Client: The target is a bacterial HTH merR-type domain-containing protein: MQNNSEFSKNNMPLDPQVPMFSISVIAGILNIKVSTLRTYEKSKLLLPTRSPKNRRLYSLNDIERCKFIQYLNKTLKINLTGVKIILCLLAEIEIKPFEYLSYVNKVSEKMKFYTNYLEIQSQN

The starting nanobody, numbered sequentially along its chain, is: QVQLQESGGGLVQAGGSLRLSCKASGITVEALDMTWYRQAPGKERELVALINDDGRTATVDSVKGRFTISRDNVQNTVYLEMNNLKPEDTAVYYCNAADDEKDRQYWGQGTQVTVSS

Predicted starting complex, target first:
Amino acid sequence: MQNNSEFSKNNMPLDPQVPMFSISVIAGILNIKVSTLRTYEKSKLLLPTRSPKNRRLYSLNDIERCKFIQYLNKTLKINLTGVKIILCLLAEIEIKPFEYLSYVNKVSEKMKFYTNYLEIQSQN
Amino acid sequence: QVQLQESGGGLVQAGGSLRLSCKASGITVEALDMTWYRQAPGKERELVALINDDGRTATVDSVKGRFTISRDNVQNTVYLEMNNLKPEDTAVYYCNAADDEKDRQYWGQGTQVTVSS
């Protein structure tokens, strides 16, 4: 799968909502520190499920959500409050985590067009 | 005291099979999340397969239907059965054990798998 590493059992894709990955595994997949994931939880950006042994478990959707949080926070320099607002808006319009980045890229392209239009108008 | 020892790597022709083993000591493989990773030259290490402490397994899409992770609790060993190997599977394979309660991860030294065409 191009824009994510799909995980599966017996040639069937895993349900992206099923919590299965421990905090150490998701940190390894994302190449980030476990402390970063704890910060996202404290900020209520990421709400993992608890196993019967009270361990944090993450789904494929959670992994994609974390990738997107990293993009907004580290690449676009949006503070965590702004990240939370964006995630809430995407949830309100029912965009799924695997679609977050593509949707935001579409919005970004529209913004570039509108910005260029305004710049041309101001020059005249 | 925790040690993970990978074995079973080697040179194999495309389409062939290998079975990797990760023998653990100092931990119990049944109690922890066990994972196989691989790292090809010039690439980042990637997760290949996992088995949770509750026995659920998963593999990444690129090896789906070809690789199977399993464990033998009596031998305290985790296996990666690799079938229909492709040159793209050439990498060093690492066994990992994650103990989230102690906030610790343990790594083996790796075993080389080379798939020739």

Consultant: All the structures and binding effects we discuss are predictions, not measurements.

Client: What does D33N do in the binder's CDR1?

Consultant: It is predicted to be tolerated, with no gain, so the starting design remains the current lead. Asp33 hydrogen-bonds to target Ser22 and forms a salt bridge with target Arg55, whereas neutral Asn33 only rests against Ser22. The pose shifts, and a new hydrogen bond from binder Ala31's backbone to Arg55 may compensate.

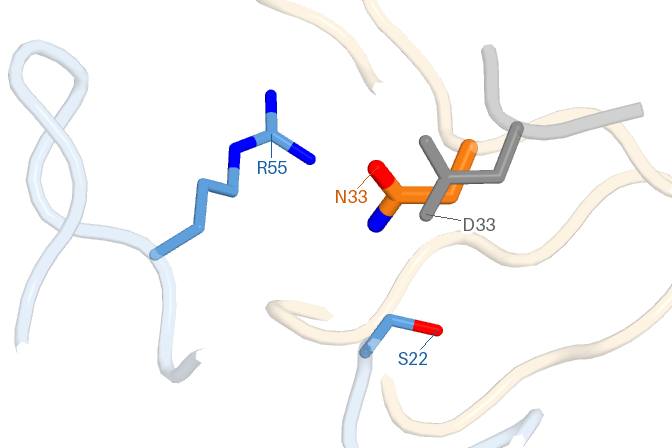
D33N beside target Ser22 and Arg55, with the old side chain gray, the new one orange and target residues blue. Dashes in these pictures mark polar contacts in a single prediction; only those that persist from model to model count as bonds in the text.

Client: And D100E, in CDR3?

Consultant: That is expected to hurt. Asp100 hydrogen-bonds to target Ser22 and Ser24 and pairs with target Arg55. Glutamate keeps the charge but adds a carbon, which may spoil that geometry, though this candidate has no reliable pose to inspect.

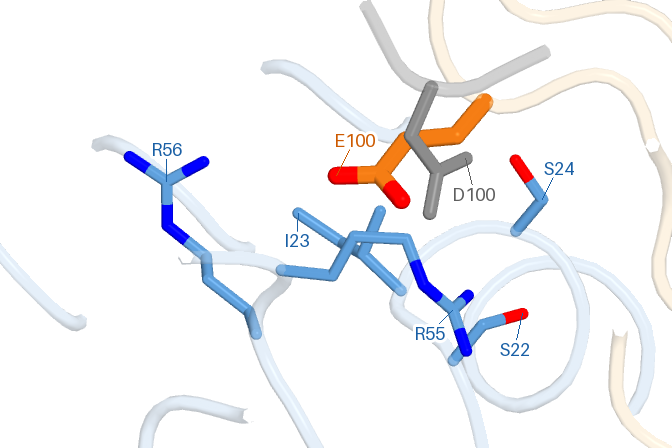
D100E near target Ser22, Ser24 and Arg55.

Client: What about R56Y, in CDR2?

Consultant: It is predicted to be damaging. Binder Arg56 hydrogen-bonds to target Pro19's backbone and lies against target Met20. The modelled complex is too uncertain to show what tyrosine does instead.

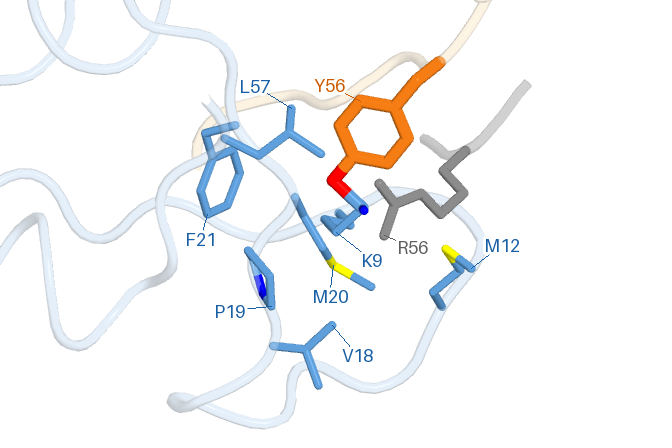
R56Y near target Lys9, Pro19 and Met20.

Client: How does D103E fare in CDR3?

Consultant: It is expected to help, and becomes the current lead. Both acids form a salt bridge with target Arg38, but glutamate's extra reach may let the loop settle better. Binder Asp100 gains a hydrogen bond to target Ser24's backbone, while binder Asp61 lets go of target Glu6.

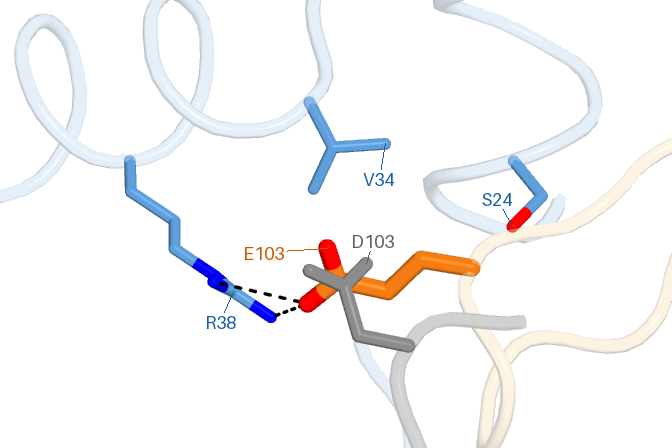
D103E with target Ser24, Val34 and Arg38.

Client: What about the same exchange in CDR2, D54E?

Consultant: This one is predicted to be tolerated, without displacing the current lead. Asp54 has no consistent target partner, and Glu54 only grazes target Ser51 and Pro52, apparently too lightly to matter.

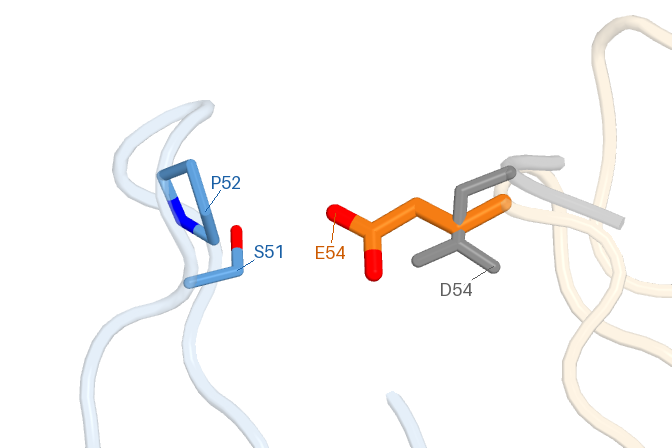
D54E beside target Ser51 and Pro52.

Client: And D53Y+A58R, both in CDR2?

Consultant: The pair is predicted to be severely damaging. It removes Asp53's salt bridges to target Lys53 and Arg55, and puts a charge where Ala58 meets hydrophobic target Leu14 and Met20. Either substitution could be responsible, and no dependable pose emerges.

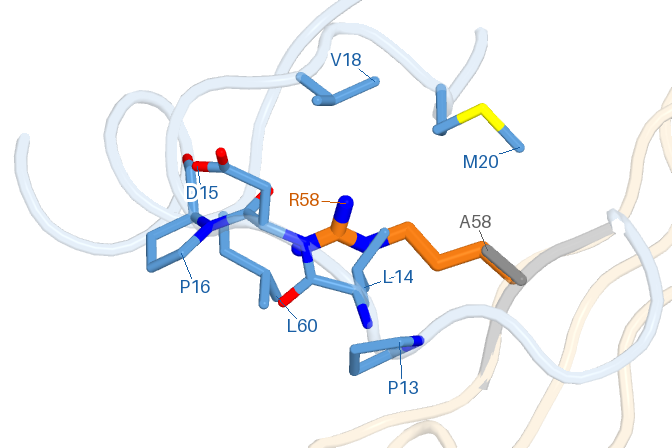
A58R laid onto the earlier design's pose, near target Leu14, Met20 and Leu60.

Client: What does D53N+T59P do in that loop?

Consultant: It is predicted to be tolerated, and the current lead stands. Asn53 trades the salt bridges for a hydrogen bond and packing with target Arg55. Pro59 brushes target Asn11, where threonine has no lasting contact. The pose shifts, and binder Asp100 loses its bond to target Ser22.

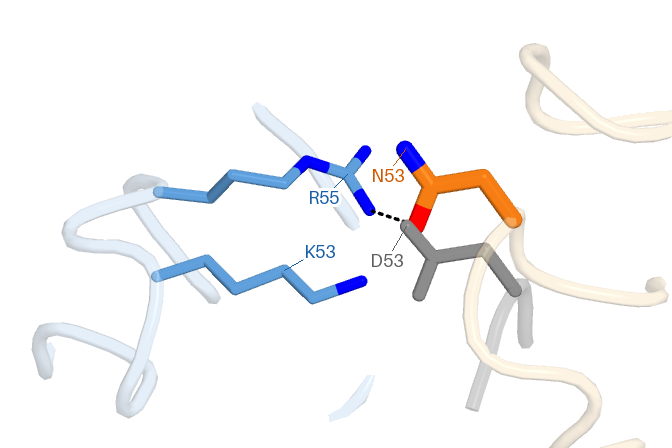
D53N with target Lys53 and Arg55.

Client: How about L50I, also in CDR2?

Consultant: It too is predicted to be tolerated but is not kept. Leu50 touches target Met20 and Phe21; isoleucine, equally large and hydrophobic, retains only Phe21, which seems sufficient.

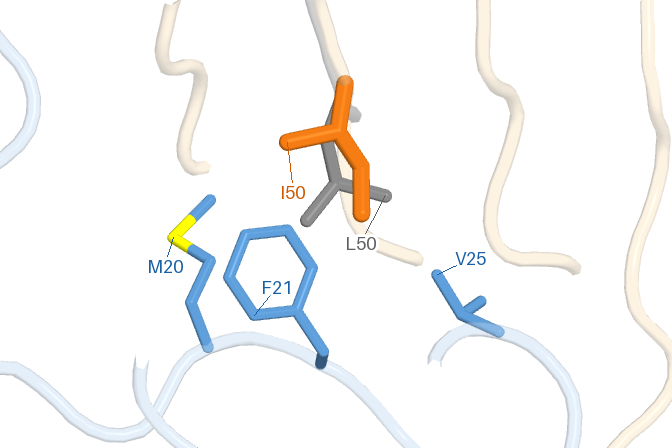
L50I near target Met20, Phe21 and Val25.

Client: And R56Q+D100P, spanning CDR2 and CDR3?

Consultant: Together they are expected to hurt. Glutamine removes a positive charge near target Lys9, but proline cannot reproduce Asp100's polar bonds to target Ser22, Ser24 and Arg55. With two substitutions and no trustworthy pose, the cause stays uncertain.

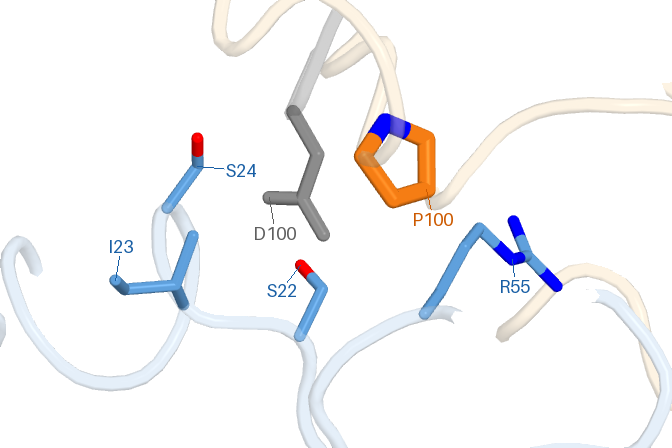
D100P beside target Ser22, Ser24 and Arg55.

Client: What about D100W alone?

Consultant: That is expected to hurt badly. Tryptophan gives up the same aspartate network and may be too bulky to make useful replacement contacts, although its placement is unresolved.

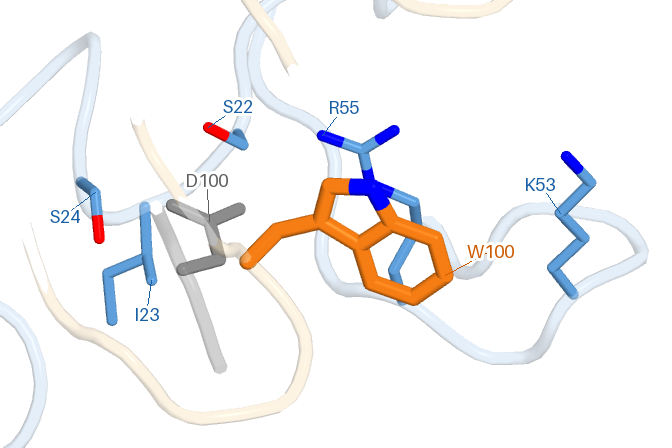
D100W near target Ser22, Ser24, Lys53 and Arg55.

Client: And L50W?

Consultant: This candidate is predicted to be damaging. Trp50 keeps leucine's contacts with target Met20 and Phe21 and adds Val25, but the pose shifts and binder Asp100 loses its hydrogen bonds to target Ser22 and Ser24. Extra bulk here seems to cost interactions elsewhere.

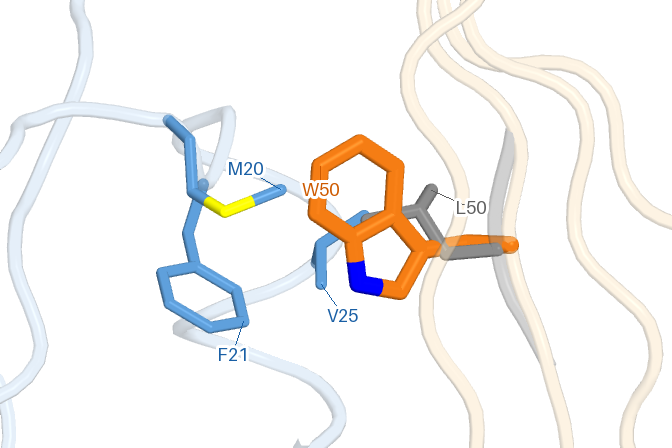
L50W with target Met20, Phe21 and Val25, the old binder laid onto the new pose.

Client: What comes of D53I+Q105N, in CDR2 and CDR3?

Consultant: The combination is predicted to be advantageous and becomes the current lead. Ile53 lies against target Arg55, so aspartate's salt bridges appear dispensable. The shorter Asn105 keeps glutamine's hydrogen bond to target Ser24's backbone. Binder Tyr37 gains a bond to target Ile29's backbone, and binder Ala98 meets target Ser24 and Val25. Neither substitution can be credited alone.

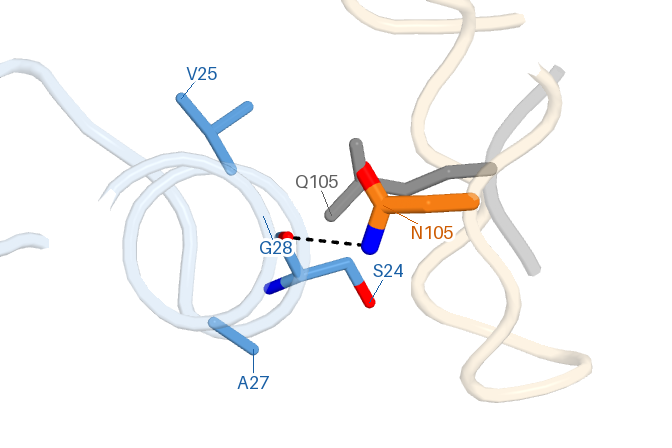
Q105N near target Ser24, Val25, Ala27 and Gly28.

Client: How does A58F fare in CDR2?

Consultant: It is expected to help, and is carried forward. Alanine reaches only target Leu14 and Met20, while the phenyl ring also reaches Phe21 and Leu60. Filling this hydrophobic patch probably outweighs the losses, including binder Arg56's bond to target Pro19.

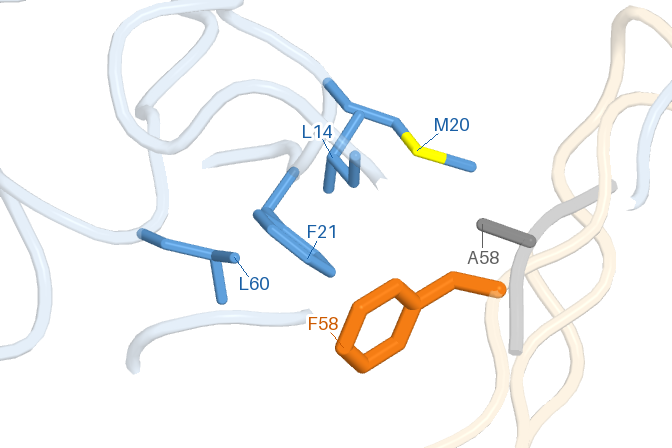
A58F with target Leu14, Met20, Phe21 and Leu60.

Client: And D99Y, in CDR3?

Consultant: It is predicted to be damaging. Either residue bonds to target Ser24 through its own backbone, so the effect looks indirect. Binder Asp100 loses hydrogen bonds to target Ser22 and Ser24's backbone, which a new salt bridge from binder Glu101 to target Arg38 apparently cannot offset.

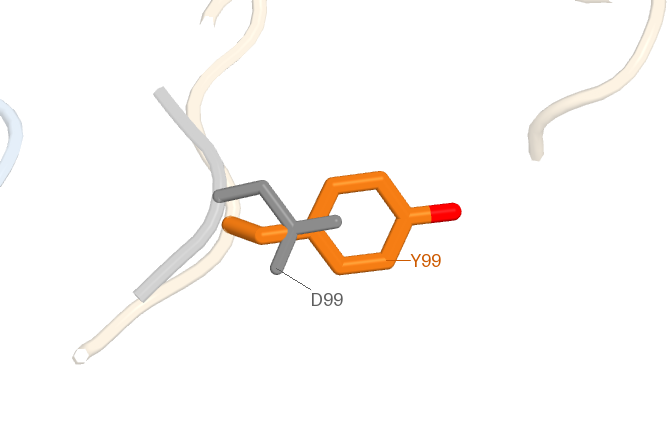
D99Y, with no target residue close enough to be drawn.

Client: What about D54E+R56Q+T57I+D100Y, across CDR2 and CDR3?

Consultant: This set is predicted to be advantageous and becomes the current lead. Unlike the unengaged Asp54, Glu54 hydrogen-bonds to target Ser51 and forms a salt bridge with target Arg55. Gln56 keeps arginine's contact with target Met20 and bonds to target Pro19's backbone. Ile57 leans on target Lys9, where threonine only skims target Asn10 and Met20.

Tyr100 exchanges aspartate's polar network for packing against target Ser22 and Arg55 and a hydrogen bond to the backbone of the target's Arg56. A ring with a hydroxyl may offer what glutamate, proline and tryptophan cannot, or Glu54 may make up for the lost charge. The gain belongs to the group.

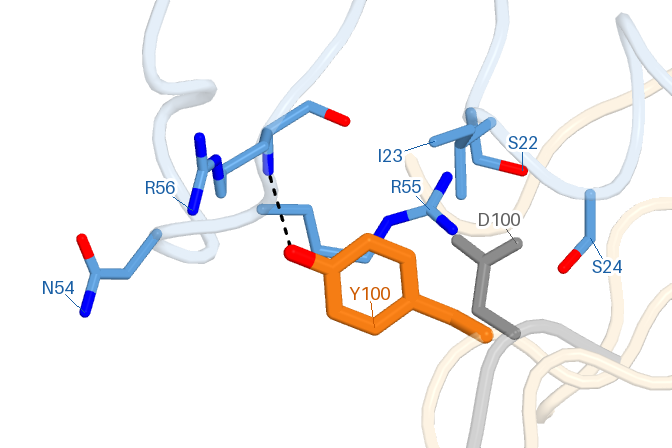
D100Y near target Ser22, Ser24, Arg55 and Arg56.

Client: And F58Q, in CDR2?

Consultant: That is expected to hurt greatly. Of phenylalanine's target partners, Leu14, Met20, Phe21 and Leu60, glutamine retains only Met20, and binder Leu47 loses target Ile29. A polar amide seems poorly suited to this hydrophobic patch.

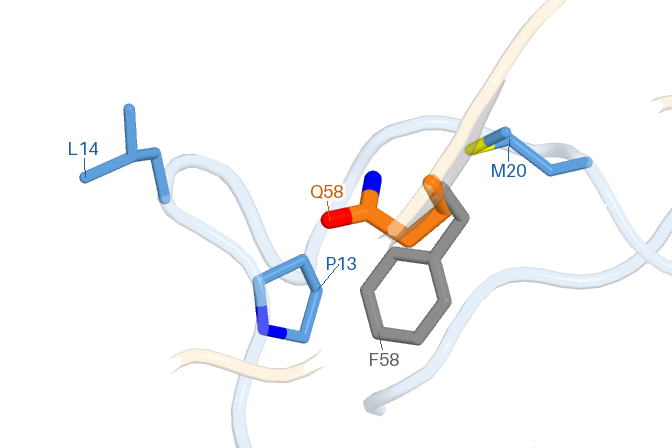
F58Q with target Pro13, Leu14 and Met20, the old binder laid onto the new pose.

Client: Which design is best overall?

Consultant: The one carrying D53I+D54E+R56Q+T57I+A58F+D100Y+E103 in place of Asp103, together with Q105N. It is predicted to be far better than the start, with a confidently modelled interface.

Its sequence is: QVQLQESGGGLVQAGGSLRLSCKASGITVEALDMTWYRQAPGKERELVALINIEGQIFTVDSVKGRFTISRDNVQNTVYLEMNNLKPEDTAVYYCNAADYEKERNYWGQGTQVTVSS

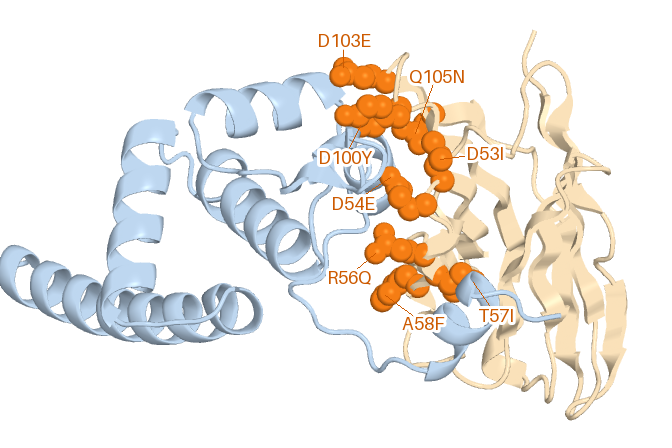
The final complex, target pale blue and binder pale orange, with side chains that differ from the start as orange spheres.

Client: What does this target want from a binder?

Consultant: The predictions most clearly favor a hydrophobic ring at binder position 58, against target Leu14, Met20, Phe21 and Leu60, and glutamate at 103, reaching target Arg38. Around target Arg55 they favor acids at binder positions 33 and 54 with packing from Ile53 and Tyr100. The binder's amides Gln56 and Asn105 bond to the target backbone, and its framework Tyr37 and Leu47 cover target Ile29. Support for these comes from the whole design, not from isolated gains.

The predictions argue against glutamine at binder position 58, tryptophan at 50, and tyrosine at 56 or 99. At 100, they favor aspartate, or tyrosine with its accompanying substitutions, over glutamate, tryptophan and probably proline.